Mutating a minibinder against a Brevundimonas DUF3168 protein

The target is a DUF3168 domain-containing protein from Brevundimonas, or possibly one domain of it.

Target sequence: MEEALRAHLAANTALTDLVADRIQWGVREGAPSLALHLIDAPPDWHLGGPSGLVMARVQADGWAVTFLGSKAIGEAFKQALPSIGAVIGGMKFQGAVVLDEERGQFGDAPNTLFRTRIDVRVSFSPTS

The site is mostly helical, flanked by a loop and strands. The starting binder, a helical protein of 64 residues, meets it mainly through its second and third helices.

Starting design: QNPADYAQAIIAALNGGSPIYRKVFKSMSKDERREMLERDEEPLRELRERGLLSDDAIDRLLDQ

Predicted starting complex, target first:
């Protein structure tokens, strides 16, 4: 599921226009970039469990050297989430709920970095 | 981000050229736009010095 979601996001031109191929799980790849963190997931998240709805909590960090850039990456991430019914990693996407959005600023000029953090709950189900 | 890309983002938001940047600006309150101008002060100053961003564009950004 993780790589499949990353690949789906990396195919979105509005997002890649902002961050190129710098979309990774767990580790920030400089700026501008999108860093993804799996905050809470059931054990069957990786296996595409047969039991029905699978819900996971994903935190997406949009990093940029400008405040506006970080905010734009966060918005592009939200728009790049799959359509309901799309198949991602052999699972049907059932929707996402944005739980929180926050902004951070790190360091001082000229090395300041800005982060927009989007916390989403994503839901998947078996394709059959 | 390079200054030319950032200038195009600002211009696109004001003139409707980029859906993402336009949506971001439309979602921002006046206080949030003021915060952006404060936090992005250095790159915005650089754009103005290069003639890539006018004072009128800054004023329009605040008044949307």
């Amino acid at each position: 599921m993780e790589e499949a979601l990353r690949a789906h996001l990396a195919a979105n031109t509005a997002l890649t226009d902002l961050v190129a191929d710098r979309i990774q799980w767990g580790v920030r790849e400089g700026a501008p970039s999108l860093a993804l963190h799996l905050i809470d997931a059931p054990p069957d998240w990786h296996l595409g469990g047969p039991s029905g709805l699978v819900m996971a909590r994903v935190q997406a960090d949009g990093w940029a050297v400008t405040f506006l850039g970080s905010k734009a990456i966060g918005e592009a991430f939200k728009q790049a989430l799959p359509s309901i019914g799309a198949v991602i990693g052999g699972m049907k996407f059932q929707g996402a709920v944005v739980l929180d959005e926050e902004r951070g600023q790190f360091g001082d000029a000229p090395n300041t970095l800005f982060r927009t953090r989007i916390d989403v709950r994503v839901s998947f189900s078996p394709t059959s | 981000q390079n200054p030319a890309d950032y200038a195009q983002a600002i211009i696109a938001a004001l003139n409707g050229g980029s859906p993402i940047y336009r949506k971001v600006f439309k979602s921002m309150s006046k206080d949030e736009r003021r915060e952006m101008l404060e936090r992005d002060e250095e790159p915005l100053r650089e754009l103005r010095e290069r003639g890539l961003l006018s004072d009128d564009a800054i004023d329009r950004l605040l008044d949307q």

On the target, F67, L68, A72 and A76 offer nonpolar surface, bordered by K71, E75 and Q79, with T66 in the loop and R103, Q105 and F114 on the strands. All structures are predicted, and the verdicts on binding are computed from them, not measured. Mutations are always in the binder, and each design is made from and compared with the best so far, the reference.

1. I20K and F25Y alter helix 2, where I20 lies against target A72, E75, A76 and Q79, and F25 against L68. The design ranks far worse and cannot be placed reliably on the target. Burying a charge or a hydroxyl may be costly, but the two effects cannot be separated.

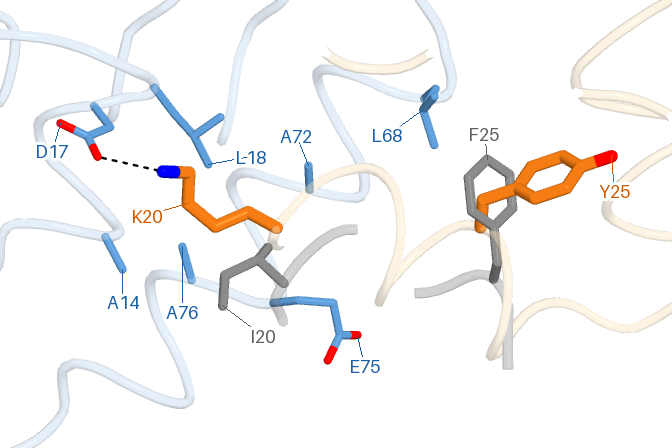
I20K and F25Y near target L68, A72, E75 and A76, with old side chains gray, new ones orange and target residues blue. Only one of the repeated predictions is pictured each time, with dashes for its possible hydrogen bonds; the discussion ignores those that don't recur across predictions.

2. G17E changes a loop residue with no lasting contact; R39F replaces a helix 3 arginine that touches target F67 and F114 and hydrogen-bonds to Q105. The predicted effect is positive, and this becomes the reference. E17 stays uninvolved, while F39 meets the same target residues, plausibly suiting their aromatic rings better. The binder's P19 backbone also gains a hydrogen bond to target Q79.

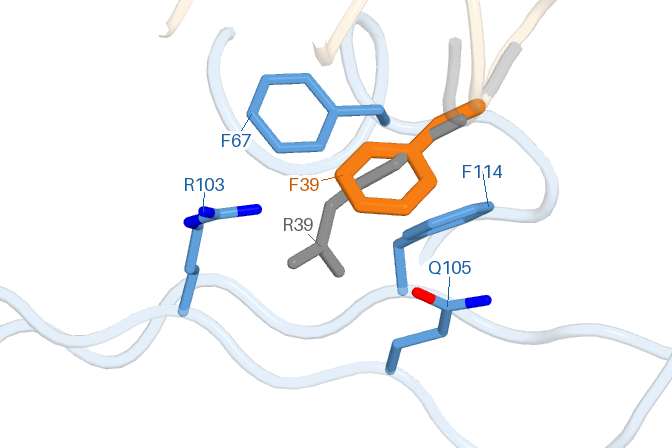
R39F beside target F67, R103, Q105 and F114.

3. K26D reverses a helix 2 charge that has no steady target partner, and P43I replaces a helix 3 proline that grazes target T66. This design ranks worse. Neither new residue holds a contact, and the bond from binder P19 to target Q79 disappears; either mutation could be responsible.

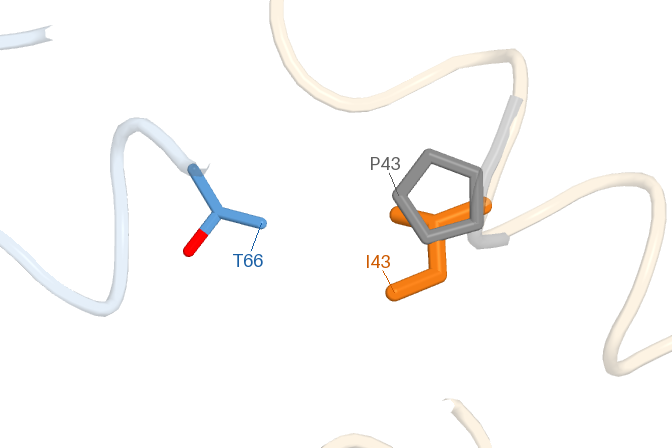
P43I with target T66.

4. P43I now comes alone, again replacing the proline at the edge of target T66. The result is a large predicted gain and a new reference. I43 rests against T66, probably adding nonpolar contact while giving the helix a more regular backbone. By inference, K26D was the liability in design 3, though it touches nothing directly.

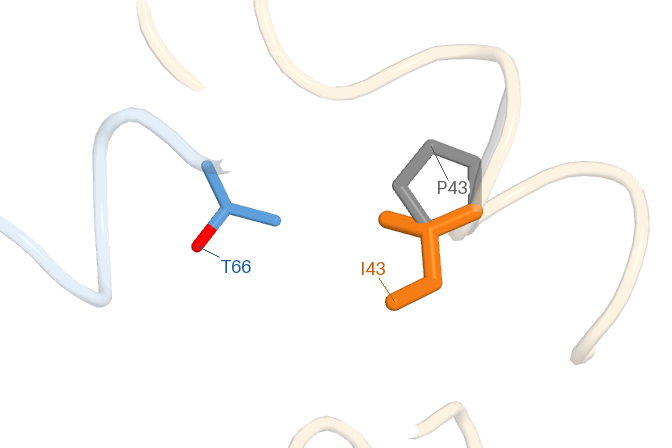
P43I next to target T66.

5. R48I removes a helix 3 charge that makes no sustained target contact. The ranking is essentially unchanged, and the reference stays. I48 is equally uninvolved, and the loss of a contact between binder I20 and target A14 has no evident cost.

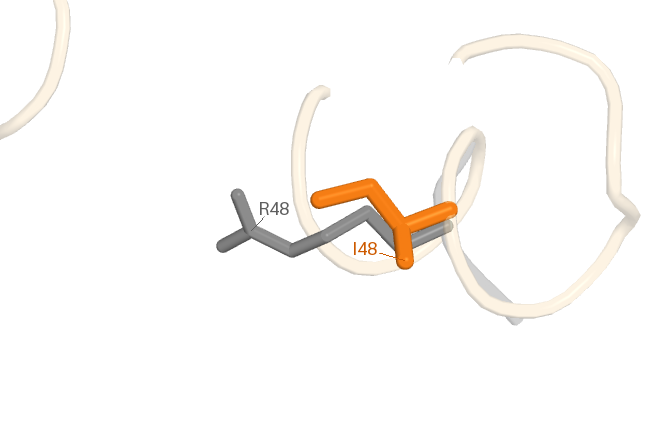
R48I, with no target residue close enough to draw.

6. A9Q enlarges a helix 1 alanine that brushes target L68, and K23R replaces a helix 2 lysine lying against E75. The design is expected to be a weaker binder. R23 reaches both E75 and Q79, but Q9 makes no steady contact and binder P19 loses its bond to Q79. The arginine may disturb that bond, although neither mutation is isolated.

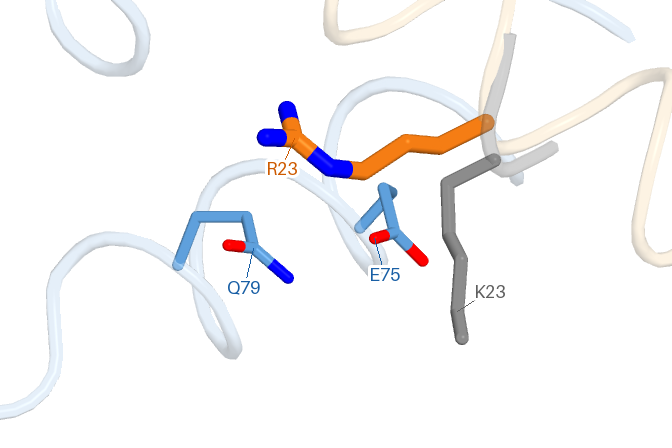
K23R with target E75 and Q79.

7. I20E puts an acid in place of the isoleucine that spans target A14, A72, E75, A76 and Q79. The predicted loss is large, with no dependable binding arrangement. A carboxylate is probably ill suited to a patch of alanines next to the acidic E75.

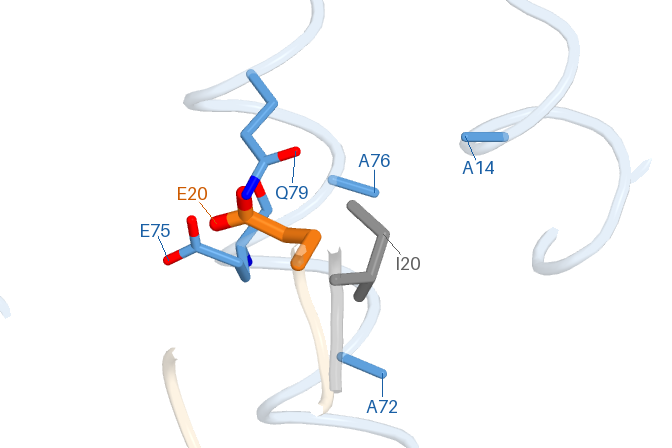
I20E, laid onto the reference pose, with target A14, A72, E75, A76 and Q79.

8. Y21R replaces the helix 2 tyrosine covering target L68 and A72, and M36I the helix 3 methionine against F67 and L68. The pair ranks far worse, and the model no longer settles on a position for the binder. A charge on this nonpolar surface or a stiffer, branched side chain at 36 could each be the cause.

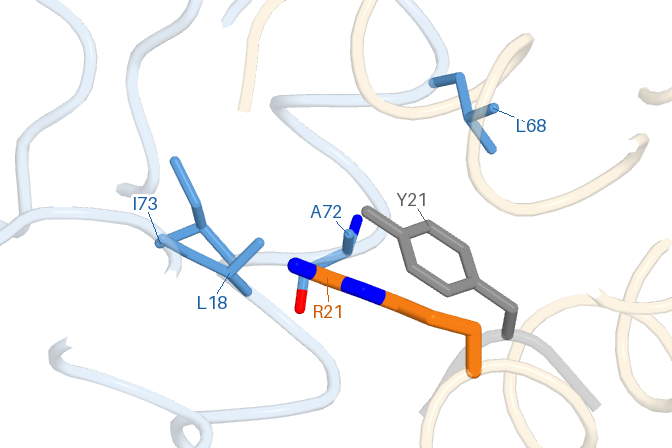
Y21R, laid onto the reference pose, with target L18, L68, A72 and I73.

9. F39M exchanges the ring touching target F67, Q105 and F114 for a flexible chain. The predicted effect is neutral, so F39 is kept. M39 retains F67 and F114 without Q105, suggesting that nonpolar contact matters more here than aromaticity.

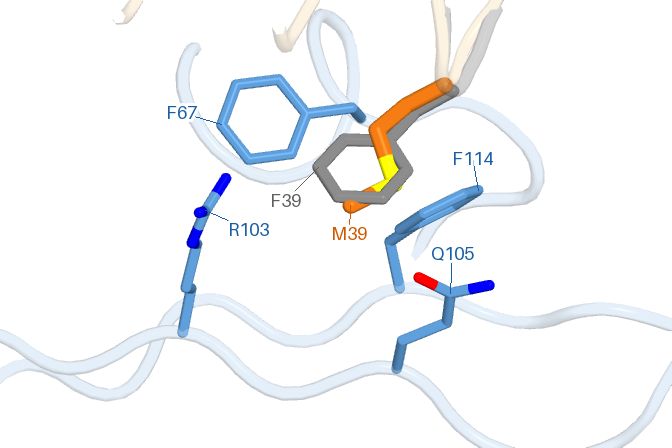
F39M among target F67, R103, Q105 and F114.

10. L47A in helix 3 and A57I in helix 4 change residues that have no regular contact with the target. Together they are expected to enhance affinity, and both enter the reference. Neither new side chain engages the target, so the contacts do not explain the gain; altered packing within the binder is one possibility.

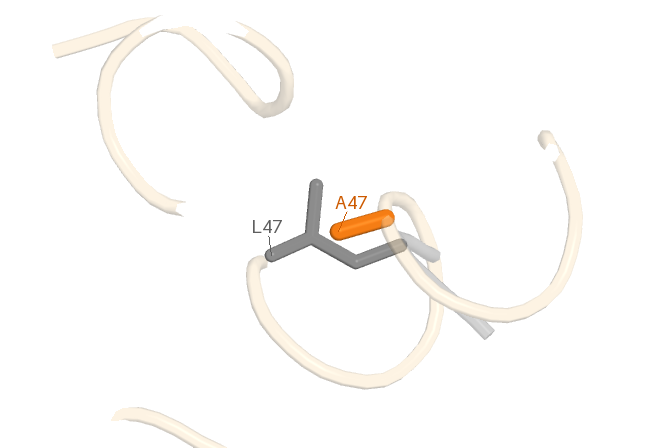
L47A, with no target residue in drawing range.

11. Y21F removes the hydroxyl from the ring over target L68 and A72. D40A removes a helix 3 aspartate that touches T66 and F67 and hydrogen-bonds to the backbone of F67 and L68. The predicted effect is strongly negative, leaving the binder's placement uncertain. Alanine cannot make those bonds, which makes D40A the likelier cause, but Y21F may contribute.

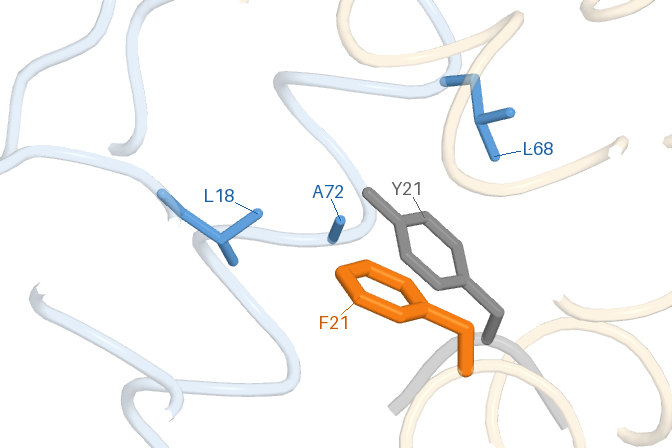
Y21F, laid onto the reference pose, with target L18, L68 and A72.

12. I20Q places a neutral polar group where isoleucine covers target A14 and the stretch from A72 to Q79. It ranks worse. Q20 hydrogen-bonds to the A14 backbone but gives up the isoleucine's packing, and binder P19 loses its bond to Q79. The new bond apparently cannot repay those losses, though the penalty is smaller than with glutamate.

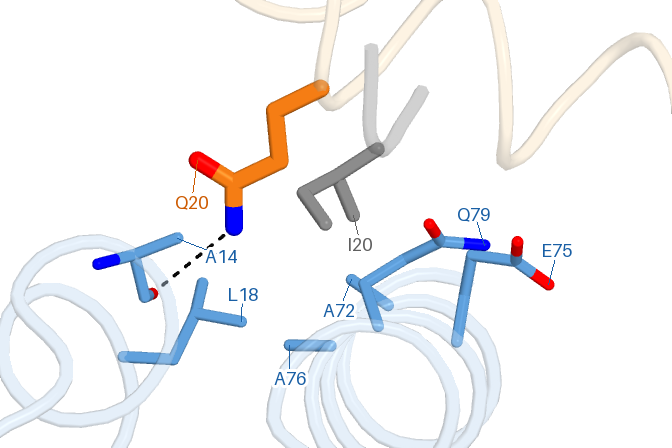
I20Q with target A14, L18, A72, E75, A76 and Q79.

13. Y21E substitutes an acid for the tyrosine on target L68 and A72. This is expected to reduce affinity sharply. E21 only skims A72, and binder I20 loses target A14. As the sole mutation, it suggests that this surface needs a large, mostly nonpolar cover.

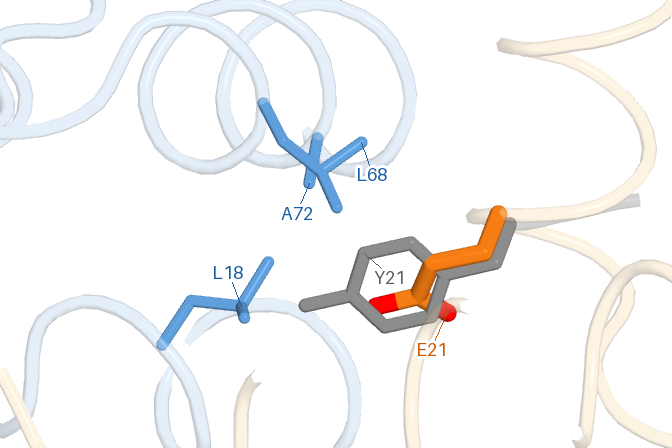
Y21E near target L18, L68 and A72.

14. F25W enlarges the helix 2 ring that touches target L68. The design ranks about level with the reference and is not carried forward. W25 has no steady contact, but binder I10 now meets L68, perhaps compensating.

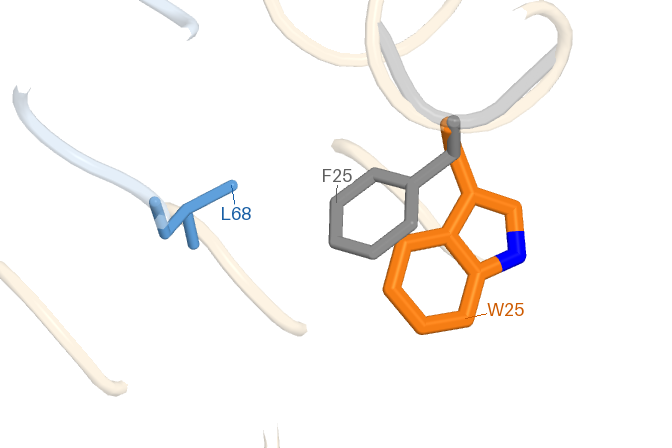
F25W beside target L68.

15. F39R restores the starting arginine in place of the ring against target F67, Q105 and F114. The outcome is a predicted loss. R39 touches both phenylalanines and regains its hydrogen bond to Q105, while the bond from binder P19 to target Q79 goes. This isolates position 39, where nonpolar side chains seem preferable even at the price of a hydrogen bond.

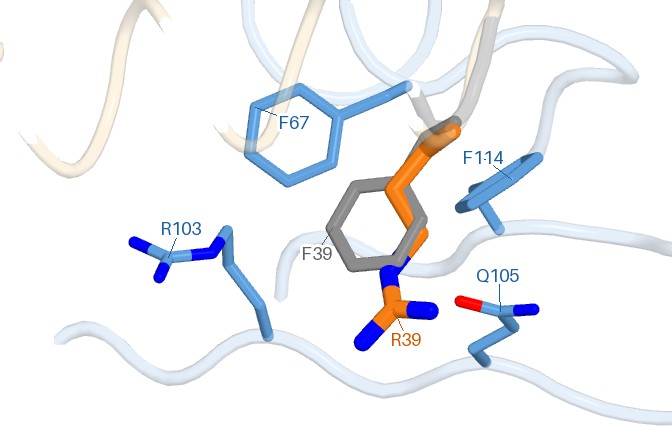
F39R with target F67, R103, Q105 and F114.

16. K23Y and V24W bring aromatics into helix 2, where K23 touches target E75 and V24 touches K71 and E75. The design is expected to be a much weaker binder. Those contacts persist, and W24 reaches L68, as do binder A9 and I10, while F25 loses it. The added bulk may distort the fit, or the lysine's charge may be missed near E75.

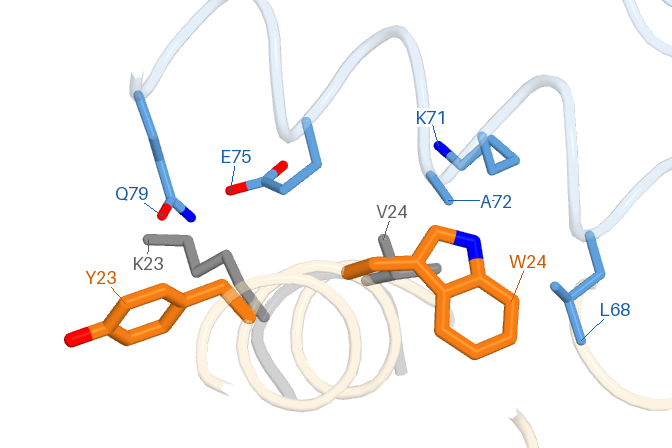
V24W and K23Y with target L68, K71, A72, E75 and Q79.

17. F39I changes the ring against target F67, Q105 and F114, and D40F replaces the aspartate bonded to the F67 and L68 backbone. The design ranks far worse, with no trustworthy model of the complex. As in design 11, the aspartate's bonds become impossible, a plausible cause, though F39I is not tested separately.

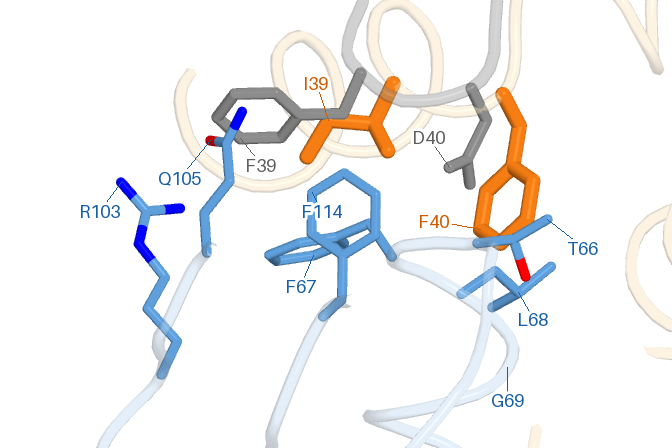
D40F and F39I, laid onto the reference pose, with target T66, F67, L68, G69 and F114.

18. I20S and Y21T put small polar residues where the binder covers target A14, L68, A72 and A76 and their neighbors. A large predicted loss follows. Neither holds a contact, probably leaving the nonpolar patch uncovered. Binder K23 gains a hydrogen bond to target Q79, but P19 loses its own.

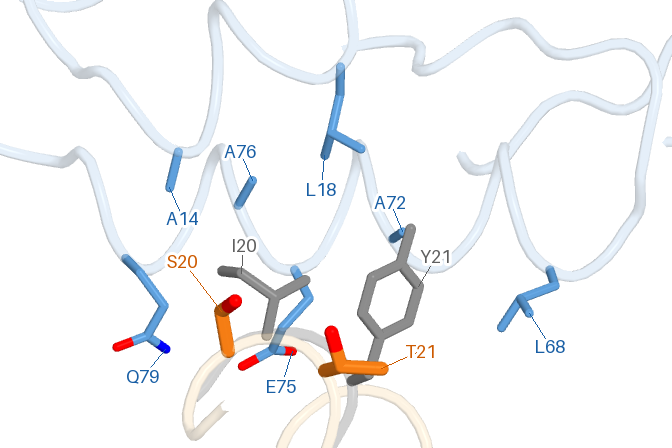
I20S and Y21T with target A14, L18, L68, A72, E75, A76 and Q79.

The best overall is design 10, which carries G17E, R39F, P43I, L47A and A57I. It ranks far better than the start, and its interface is predicted with confidence.

Final design: QNPADYAQAIIAALNGESPIYRKVFKSMSKDERREMLEFDEEILREARERGLLSDDIIDRLLDQ

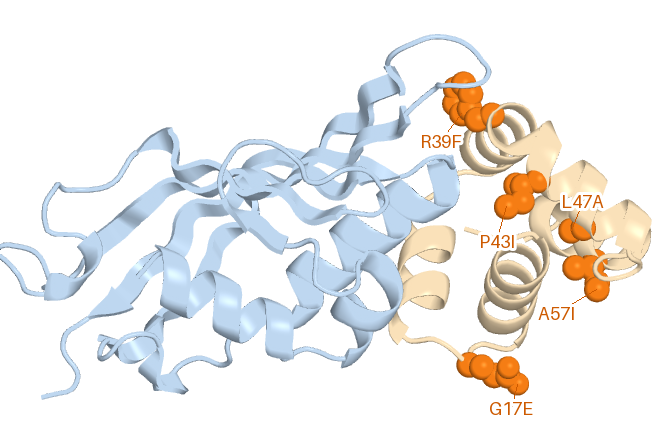
The final complex, with the target pale blue, the binder pale orange and side chains that differ from the start as orange spheres.

Against this target, the predictions favor nonpolar coverage of two neighboring patches. On binder helix 2, that means isoleucine at 20 over target A72 and A76, and a large ring such as tyrosine at 21 over L68 and A72. On helix 3, it means phenylalanine or methionine at 39 against target F67 and F114, and isoleucine at 43 against T66. Binder D40 appears to anchor the target backbone at F67 and L68, and M36 lies against those same residues; both are worth keeping, though neither is mutated alone. Position 25 tolerates either phenylalanine or tryptophan.

The predictions disfavor charged or polar replacements at binder 20 and 21, arginine at 39, paired aromatics at 23 and 24, and probably aspartate at 26. The bond from the binder's P19 backbone to target Q79 vanishes in several lower-ranked designs, and preserving it may matter more than adding a polar contact at the expense of packing.